Scientist: The target is the RlpA-like protein double-psi beta-barrel domain-containing protein from Marasmius oreades.

Target sequence: MFFLQQSRSIFIMFSNKYTLAFLAIGAASVNAFTGTAYLAVAPRPPTIACPLVCPPSDIQPGVGVAPDKITEGRAHCCDTVAIAYGGHNIQARITGVCPSCHGSDNITLSTEVFQQIADPALGQIYPVVWNVLG

Starting minibinder sequence: NEADRHIENFYRFEREFYREYRREMREARSPEERRRIREEYMRIGSKMFMEFLEELVRILEREAQ

Here is the predicted structure of the unmutated complex.
């Protein structure tokens, strides 16, 4: 009845392995949104521009999020998001709001952003996993 | 519908907001004055946009019920 044997089975052996696995799984699940990304071109859902130009950045603008993401403080204008689809991973900036996305994790993407992860002819893609960085 | 009308009202206000911003930036006489104008309009614009979104959310939630 030694602490080391029981700790090695549950605590020591798994304190690093389970902590890393748990943190990796938990972090990805807790911070990520999953939804449809729409190409932000009529007749697809309109996007309302954020009112001011974001600070200069090399990160491509053109992400629209649901109004509730912003009013609930989950996202803000000019935030950088990571976007994953079909093995592609990119970063882009929130520069607009998608009213029809309200109550969902759906987003709109400008052509410049959309074309980095999919053929714009698709018009919409799913599942898109995204999260706010920083 | 009410959401579309609210959005159209916002676009009308936004056009006036940017027209005033551009005018003040053209008339600014120093880099310090431009910075002050940018900071003031960013503050006003952020408040304006949050108020717009809060009302838009109320409208959208009513329409969904």
């Amino acid at each position: 009845m030694f602490f080391l044997q029981q700790s090695r089975s549950i605590f020591i052996m798994f304190s690093n392995k389970y902590t890393l696995a748990f943190l990796a799984i938990g972090a990805a699940s807790v911070n990520a949104f999953t939804g449809t990304a729409y190409l932000a071109v009529a007749p697809r859902p309109p996007t309302i521009a954020c009112p001011l130009v974001c600070p200069p950045s090399d990160i491509q603008p053109g992400v629209g999020v649901a109004p509730d993401k912003i009013t609930e403080g989950r996202a803000h204008c000019c935030d950088t998001v990571a976007i994953a689809y079909g093995g592609h991973n990119i970063q882009a900036r929130i520069t607009g709001v998608c009213p029809s996305c309200h109550g969902s994790d759906n987003i709109t993407l400008s052509t410049e952003v959309f074309q980095q992860i999919a053929d714009p002819a698709l018009g919409q893609i799913y599942p898109v996993v995204w999260n706010v960085l920083g | 519908n009410e959401a579309d009308r609210h959005i159209e009202n916002f676009y009308r206000f936004e056009r006036e907001f940017y027209r005033e911003y551009r005018r003040e930036m053209r008339e600014a006489r120093s880099p310090e004055e431009r910075r002050r104008i940018r900071e003031e309009y960013m503050r006003i614009g952020s408040k304006m946009f949050m108020e717009f979104l809060e009302e838009l959310v109320r409208i959208l939630e009513r329409e969904a019920q």

All structures and outcomes here are computed predictions, not measurements.

What happens to predicted affinity with Phe17Val/Phe52Tyr/Leu56Val/Leu60Arg in the binder? Phe17 lies against target Leu52, Phe52 against Ile48, Leu56 against Pro99, and Leu60 against Pro99 and His102.

Colleague: Predicted affinity falls sharply, and no reliable pose emerges. Shrinking some hydrophobic contacts and making others more polar may be too disruptive.

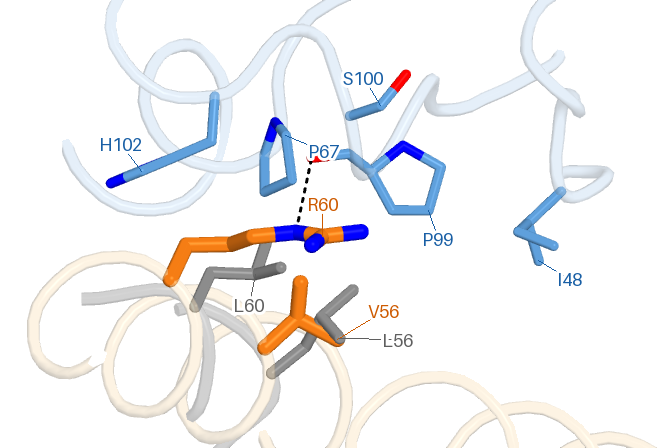
Leu60Arg and Leu56Val near target Pro67, Pro99 and His102, with old side chains gray, new ones orange and target residues blue. Throughout, dashed lines are the polar contacts of just the one model drawn; the text follows the consensus of the predictions, so the two can differ.

Scientist: Would Phe10Tyr/Met50Ile/Val57Ala/Glu61Arg be expected to bind less well than the starting design? Phe10 touches target Ile48, Met50 touches Thr71, Val57 meets Pro67 and His102, and Glu61 hydrogen-bonds to His102.

Colleague: Yes, much less well in the prediction. Tyr10 keeps Ile48, but Ile50 and Ala57 only graze the target and Arg61 loses the hydrogen bond. The second helix probably loses its grip.

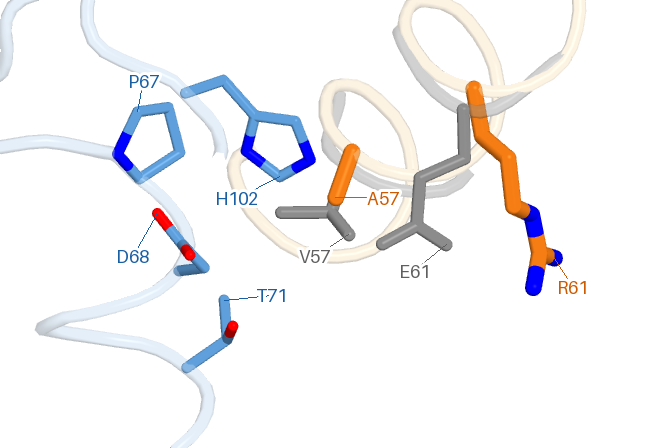
Val57Ala and Glu61Arg near target Pro67 and His102.

Scientist: Does Glu14Trp/Tyr18Val/Leu53Met/Glu61Leu gain or lose predicted affinity? Glu14 skims target Ala49 to Pro51, Tyr18 hydrogen-bonds to the backbone of Pro51 and Leu52, Leu53 contacts Ile70 and Val97, and Glu61 bonds to His102.

Colleague: It loses a great deal, with no dependable pose predicted. Valine and leucine cannot make those side-chain hydrogen bonds, though the cause is unresolved.

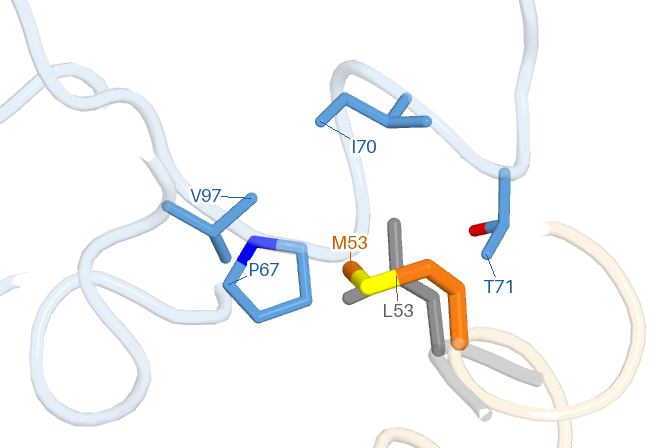
Leu53Met near target Ile70 and Val97.

Scientist: What does Glu14Leu/Tyr18Met/Phe49Met/Glu61His do to modelled affinity? Positions 14, 18 and 61 change again, along with Phe49, which covers target Cys50, Pro51, Cys77 and Val97.

Colleague: Modelled affinity drops steeply, and the binder's placement is uncertain. Flexible methionine may suit that hydrophobic patch less than a rigid ring, but the mutations cannot be separated.

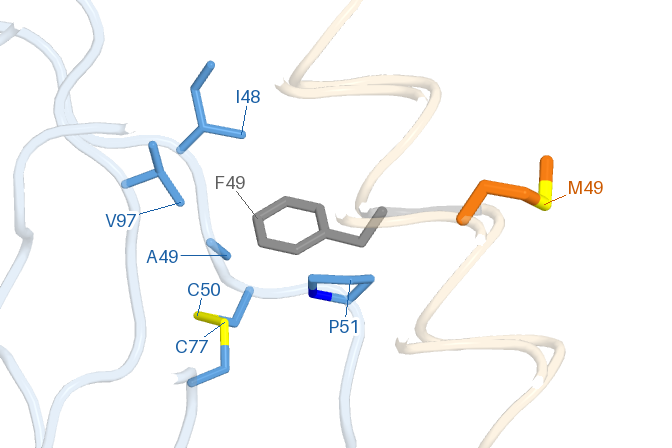
Phe49Met near target Cys50, Pro51, Cys77 and Val97.

Scientist: Would Met42Leu/Phe49Ser/Glu54Trp/Leu60Phe weaken predicted binding? Met42 rests on target Leu52, Phe49 covers that patch, Glu54 brushes Thr71, and Leu60 meets Pro99 and His102.

Colleague: Yes, it is predicted to bind far less well. Ser49 hydrogen-bonds to the backbone of target Ala49 but abandons the patch, and Glu61 loses His102. Trp54 on Thr71 apparently cannot compensate.

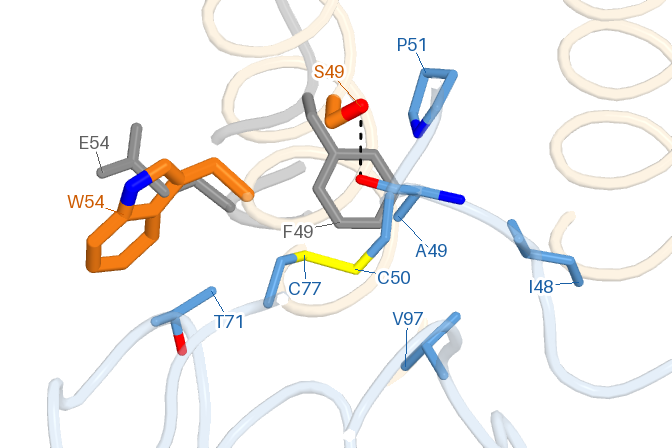
Phe49Ser and Glu54Trp near target Ala49, Pro51, Thr71 and Val97.

Scientist: Is Phe17Met/Phe52Leu/Val57Gln/Leu60Tyr a predicted gain or loss? The phenylalanines contact target Leu52 and Ile48, while Val57 and Leu60 flank His102.

Colleague: A large predicted loss, without a credible pose. Removing the rings and enlarging the residues around His102 could each spoil the fit.

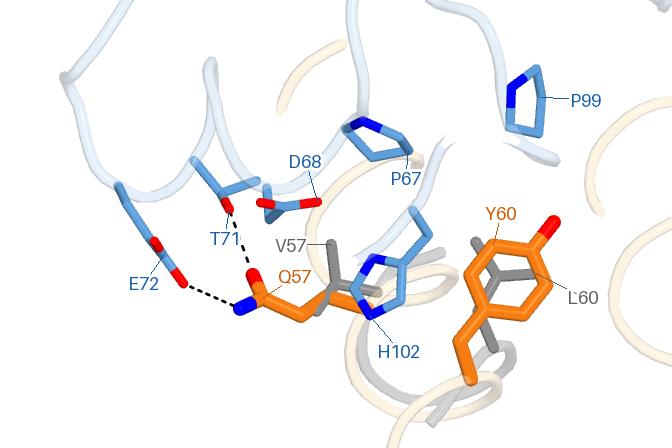
Val57Gln and Leu60Tyr near target Pro67, Pro99 and His102.

Scientist: How does computed affinity respond to Tyr11Phe/Leu53Ala/Val57Met/Glu61Ile? Tyr11 touches target Ile48, Leu53 meets Ile70 and Val97, and Val57 and Glu61 both reach His102.

Colleague: Computed affinity falls a long way. Phe11 keeps Ile48, Ala53 keeps only Ile70, and Met57 spreads onto Asp68 and Thr71. Binder Met50 loses Thr71 and Ile61 cannot hydrogen-bond, which may outweigh the added contacts.

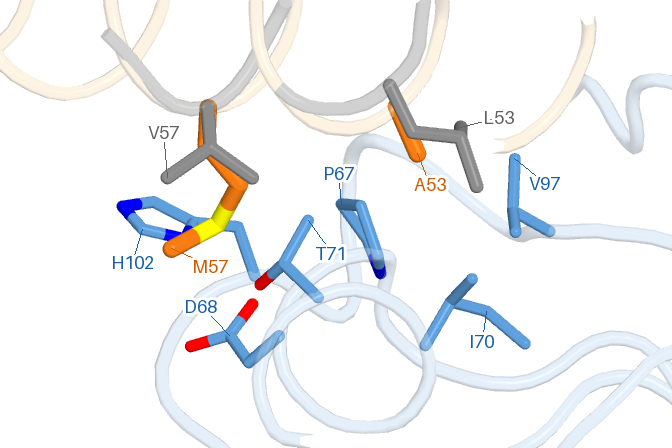
Val57Met and Leu53Ala near target Pro67, Asp68, Ile70 and Thr71.

Scientist: Would Phe10Leu/Leu53Tyr/Leu56Ile/Glu61Asp be expected to bind less well? The original residues contact target Ile48, Ile70 with Val97, Pro99 and His102, respectively.

Colleague: Yes, far less well by prediction, and no pose is trustworthy. Tyrosine may be too bulky at position 53, though that is conjecture.

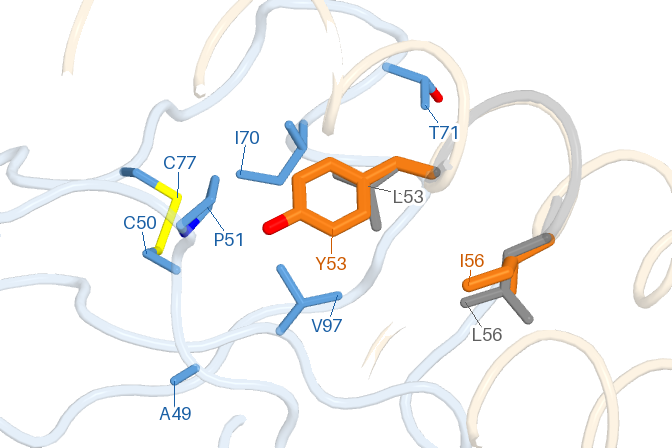
Leu53Tyr and Leu56Ile with target Ile70, Thr71 and Val97.

Scientist: Does Phe49Val/Glu54Tyr/Leu56Phe/Val57Asn gain or lose modelled affinity? Phe49 covers the patch around target Pro51, Glu54 grazes Thr71, Leu56 touches Pro99, and Val57 meets Pro67 and His102.

Colleague: It loses heavily, and the modelled binder finds no settled position. Valine may underfill the patch, and polar asparagine may pair poorly with proline.

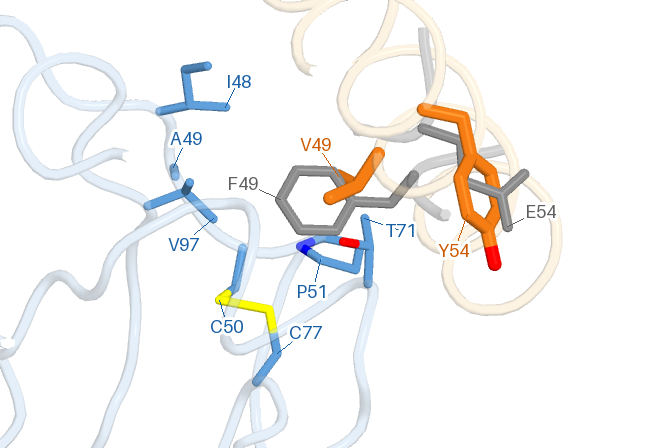
Phe49Val and Glu54Tyr near target Pro51, Thr71 and Val97.

Scientist: What happens to predicted affinity with Met42Gln/Phe52Asp/Glu54Leu/Leu56Gln? Those positions face target Leu52, Ile48, Thr71 and Pro99, in that order.

Colleague: Predicted affinity plunges. The glutamines keep their partners and Leu54 settles on Thr71, but binder Asp52 and Ile7 both lose Ile48. A charge is probably unwelcome beside that hydrophobic side chain.

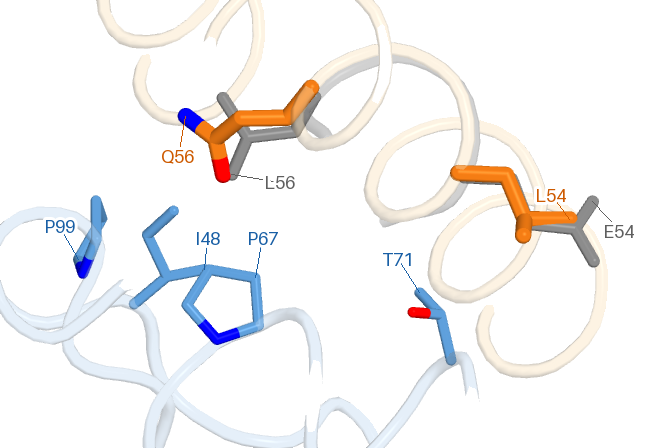
Leu56Gln and Glu54Leu near target Pro99 and Thr71.

Scientist: Would Ile7Ala/Tyr18Asp/Gly45Ala/Leu53Ile weaken modelled binding? Ile7 touches target Ile48 and Pro99, Tyr18 holds Pro51 and Leu52, Gly45 skims Pro51, and Leu53 meets Ile70 and Val97.

Colleague: Yes, modelled binding is much weaker. Ile53 adds Pro67 and Ala45 changes little, but Ala7 hardly reaches Ile48 and Asp18 has no lasting contact. The first helix probably loses too much packing.

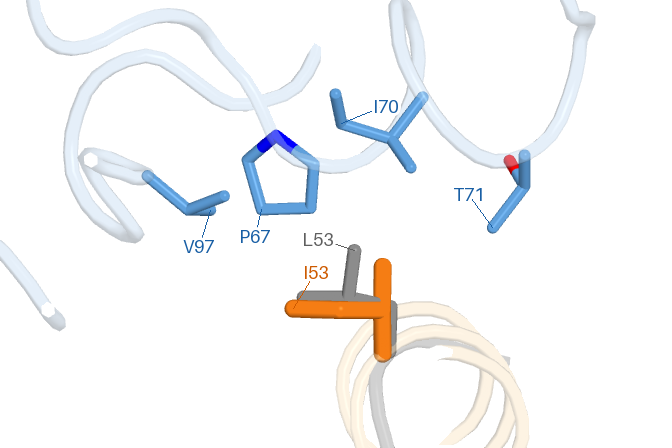
Leu53Ile near target Pro67, Ile70 and Val97.

Scientist: Does Met42Leu/Phe49Ile/Phe52Tyr/Leu60Met gain or lose expected affinity? Met42 touches target Leu52, Phe49 the Pro51 patch, Phe52 Ile48, and Leu60 both Pro99 and His102.

Colleague: Expected affinity is far lower. Tyr52 keeps Ile48 and Met60 adds Pro67, but Ile49 retains only Pro51 and Leu42 just brushes the target. Thinner packing may explain it.

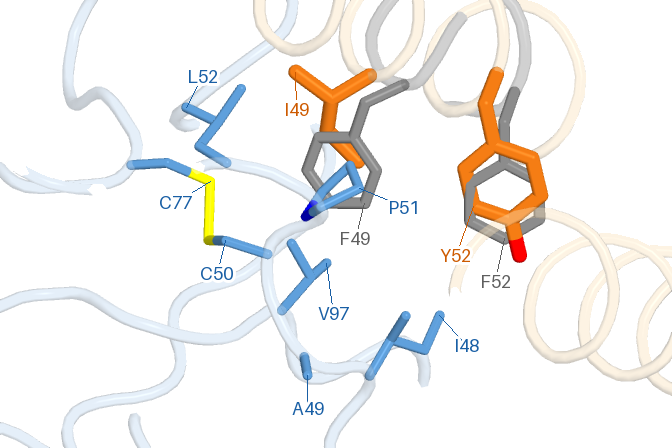
Phe49Ile and Phe52Tyr near target Ile48, Pro51 and Val97.

Scientist: What does Tyr18Val/Met42Ile/Phe49Ile/Leu53Ser do to predicted affinity? Tyr18 and Met42 contact target Leu52, Phe49 covers the Pro51 patch, and Leu53 meets Ile70 and Val97.

Colleague: Predicted affinity holds about steady, so the starting design stays. Val18 loses contact and Glu61 its hydrogen bond, but Ile42 finds target Val53, and Ile49 now reaches Pro51, Cys77 and Val97. Ser53 touches Pro67 and Ile70, and its small size perhaps lets the helix sit closer. Neither Tyr18 nor Phe49 seems indispensable.

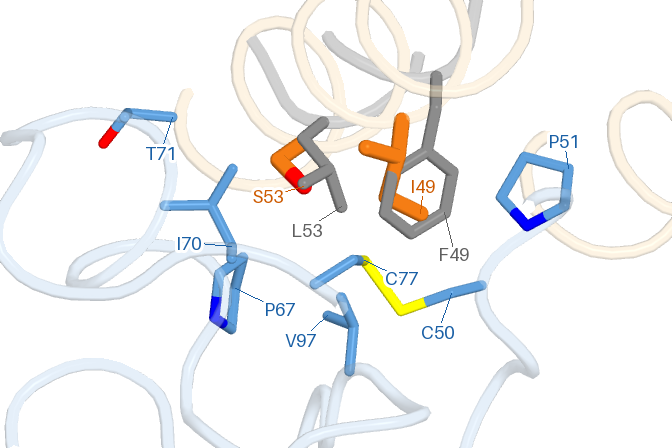
Phe49Ile and Leu53Ser near target Pro51, Ile70, Cys77 and Val97.

Scientist: Would Met42Arg/Leu53His/Glu54Leu/Glu61Leu be expected to bind less well? The original residues face target Leu52, Ile70 with Val97, Thr71 and His102, respectively.

Colleague: Yes, much less well, with no convincing pose predicted. Histidine puts a polar ring against hydrophobic residues, which may contribute.

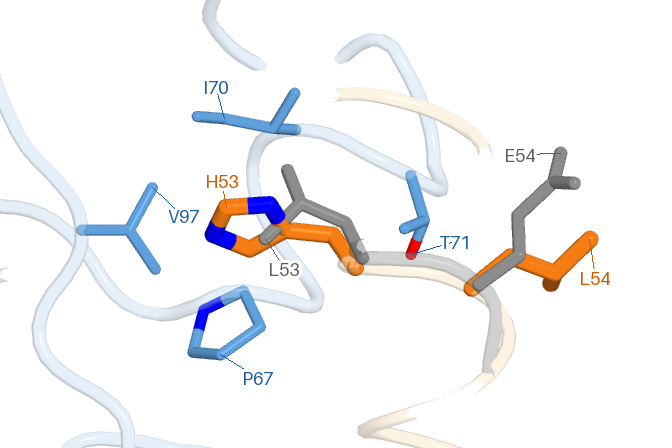
Leu53His and Glu54Leu, overlaid on the earlier pose, near target Ile70, Thr71 and Val97.

Scientist: Is Met42Ala/Leu53Trp/Glu54Gln/Leu56Ile a computed gain or loss? Met42 touches target Leu52, Leu53 meets Ile70 and Val97, Glu54 grazes Thr71, and Leu56 touches Pro99.

Colleague: A large computed loss. Trp53 reaches Ile48, Pro67, Val97 and Pro99, but binder Phe10 and Phe52 lose Ile48, while Ile56 and Leu60 lose Pro99. The big ring seems to displace its neighbours.

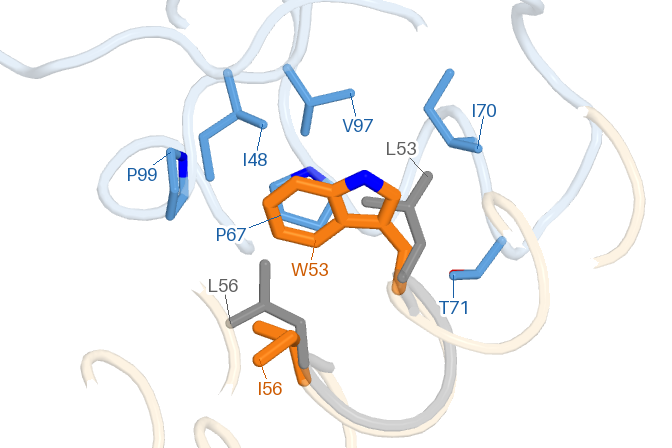
Leu53Trp and Leu56Ile near target Ile48, Pro67, Val97 and Pro99.

Scientist: What happens to modelled affinity with Phe17Thr/Tyr41Phe/Phe52Leu/Glu54His? Phe17 rests on target Leu52, which Tyr41 brushes, while Phe52 touches Ile48 and Glu54 skims Thr71.

Colleague: Modelled affinity falls. Binder Leu52 keeps Ile48 and His54 lies against Thr71, but Thr17 and Phe41 make no steady contact, and Tyr18 loses a hydrogen bond. The hold on the target's loop probably loosens.

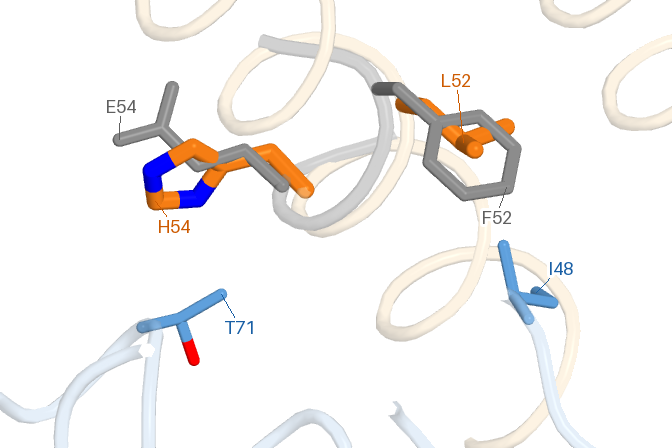
Phe52Leu and Glu54His near target Ile48 and Thr71.

Scientist: Would Glu14Arg/Met42Val/Glu54Lys/Glu61Asp weaken predicted binding? Glu14 skims target Ala49 to Pro51, Met42 touches Leu52, Glu54 grazes Thr71, and Glu61 bonds to His102.

Colleague: No, it is predicted to bind better, and becomes the best design so far. Arg14 hydrogen-bonds to the backbone of Ala49, Lys54 lies against Thr71, Val42 keeps Leu52, and Asp61 keeps the His102 bond. Arginine can donate to backbone carbonyls where glutamate cannot, which may help, though no mutation is isolated.

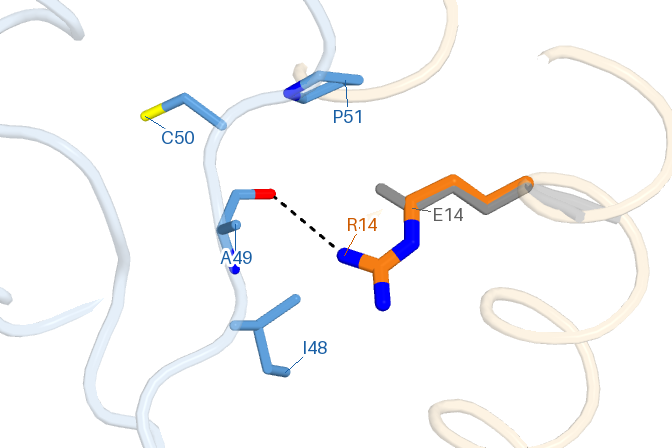
Glu14Arg near target Ala49, Cys50 and Pro51.

Scientist: Against that new design, does Tyr11Phe/Tyr41Gly/Phe49Asn/Leu56Ala gain or lose predicted affinity? Tyr11 touches target Ile48, Tyr41 brushes Leu52, Phe49 covers the Pro51 patch, and Leu56 meets Pro67 and Pro99.

Colleague: It loses greatly, and the predicted pose is unreliable, so these mutations are dropped. Asparagine and alanine remove hydrophobic surface, and glycine may destabilize the helix.

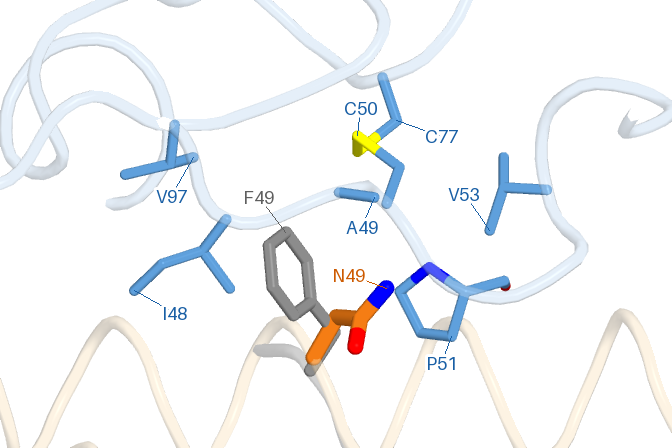
Phe49Asn, overlaid on the earlier pose, near target Cys50, Pro51, Cys77 and Val97.

Scientist: What happens to predicted affinity when Phe10Tyr/Tyr11Gln/Glu33Asp/Leu53Ala enters the best design so far? Phe10 and Tyr11 touch target Ile48, Glu33 has no steady contact, and Leu53 meets Ile70 and Val97.

Colleague: Predicted affinity rises, and these mutations are kept. Tyr10 holds Ile48 and hydrogen-bonds to the backbone of Ala49, while Arg14 gains a bond to the backbone of Cys50. Gln11 only grazes Ile48, Asp33 stays clear, and Ala53 keeps Ile70, perhaps allowing a closer fit. Phe10Tyr and Leu53Ala each appeared in much poorer candidates, so their value probably depends on the accompanying mutations.

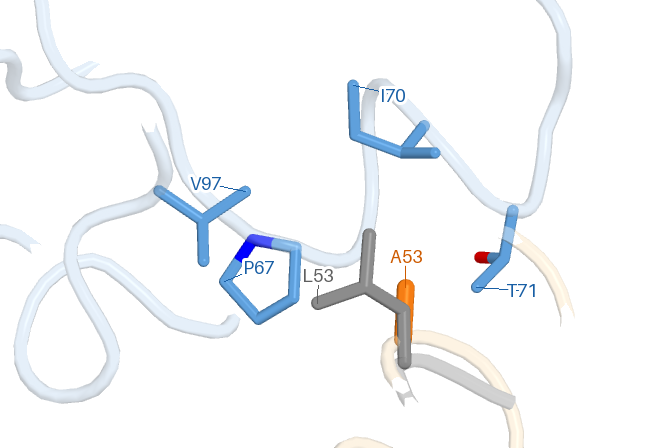
Leu53Ala near target Ile70 and Val97.

Scientist: Which design is best overall?

Colleague: That one, carrying Phe10Tyr/Tyr11Gln/Glu14Arg/Glu33Asp/Met42Val/Leu53Ala/Glu54Lys/Glu61Asp. It is predicted to bind far better than the start, with a confidently modelled interface.

Final sequence: NEADRHIENYQRFRREFYREYRREMREARSPEDRRRIREEYVRIGSKMFMEFAKELVRILDREAQ

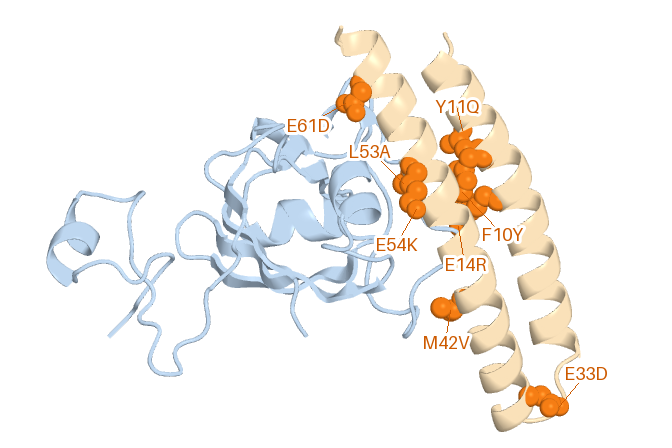
The final complex, with the target pale blue, the binder pale orange and side chains that differ from the start as orange spheres.

Scientist: What does this target want from a binder?

Colleague: The predictions favor hydrophobic cover for the target loop from Ile48 to Leu52. Binder Ile7, Tyr10 and Phe52 surround Ile48, while Phe17 and Tyr18 meet Leu52. Position 49 suits a large hydrophobic residue over Pro51, Cys77 and Val97, with isoleucine tolerated in one setting. Hydrogen-bond donors at 10 and 14 engage the loop's backbone.

Further along the second helix, they favor a small residue at 53 facing target Ile70, lysine at 54 against Thr71, and an acidic residue at 61 for His102. Leu56, Val57 and Leu60 supply aliphatic packing around Pro67 and Pro99.

They disfavor rings at 53 and polar residues at 49. Every candidate replacing Phe17, Phe52, Leu56, Val57 or Leu60 also loses predicted affinity. Since the mutations always come in groups, each preference remains an inference.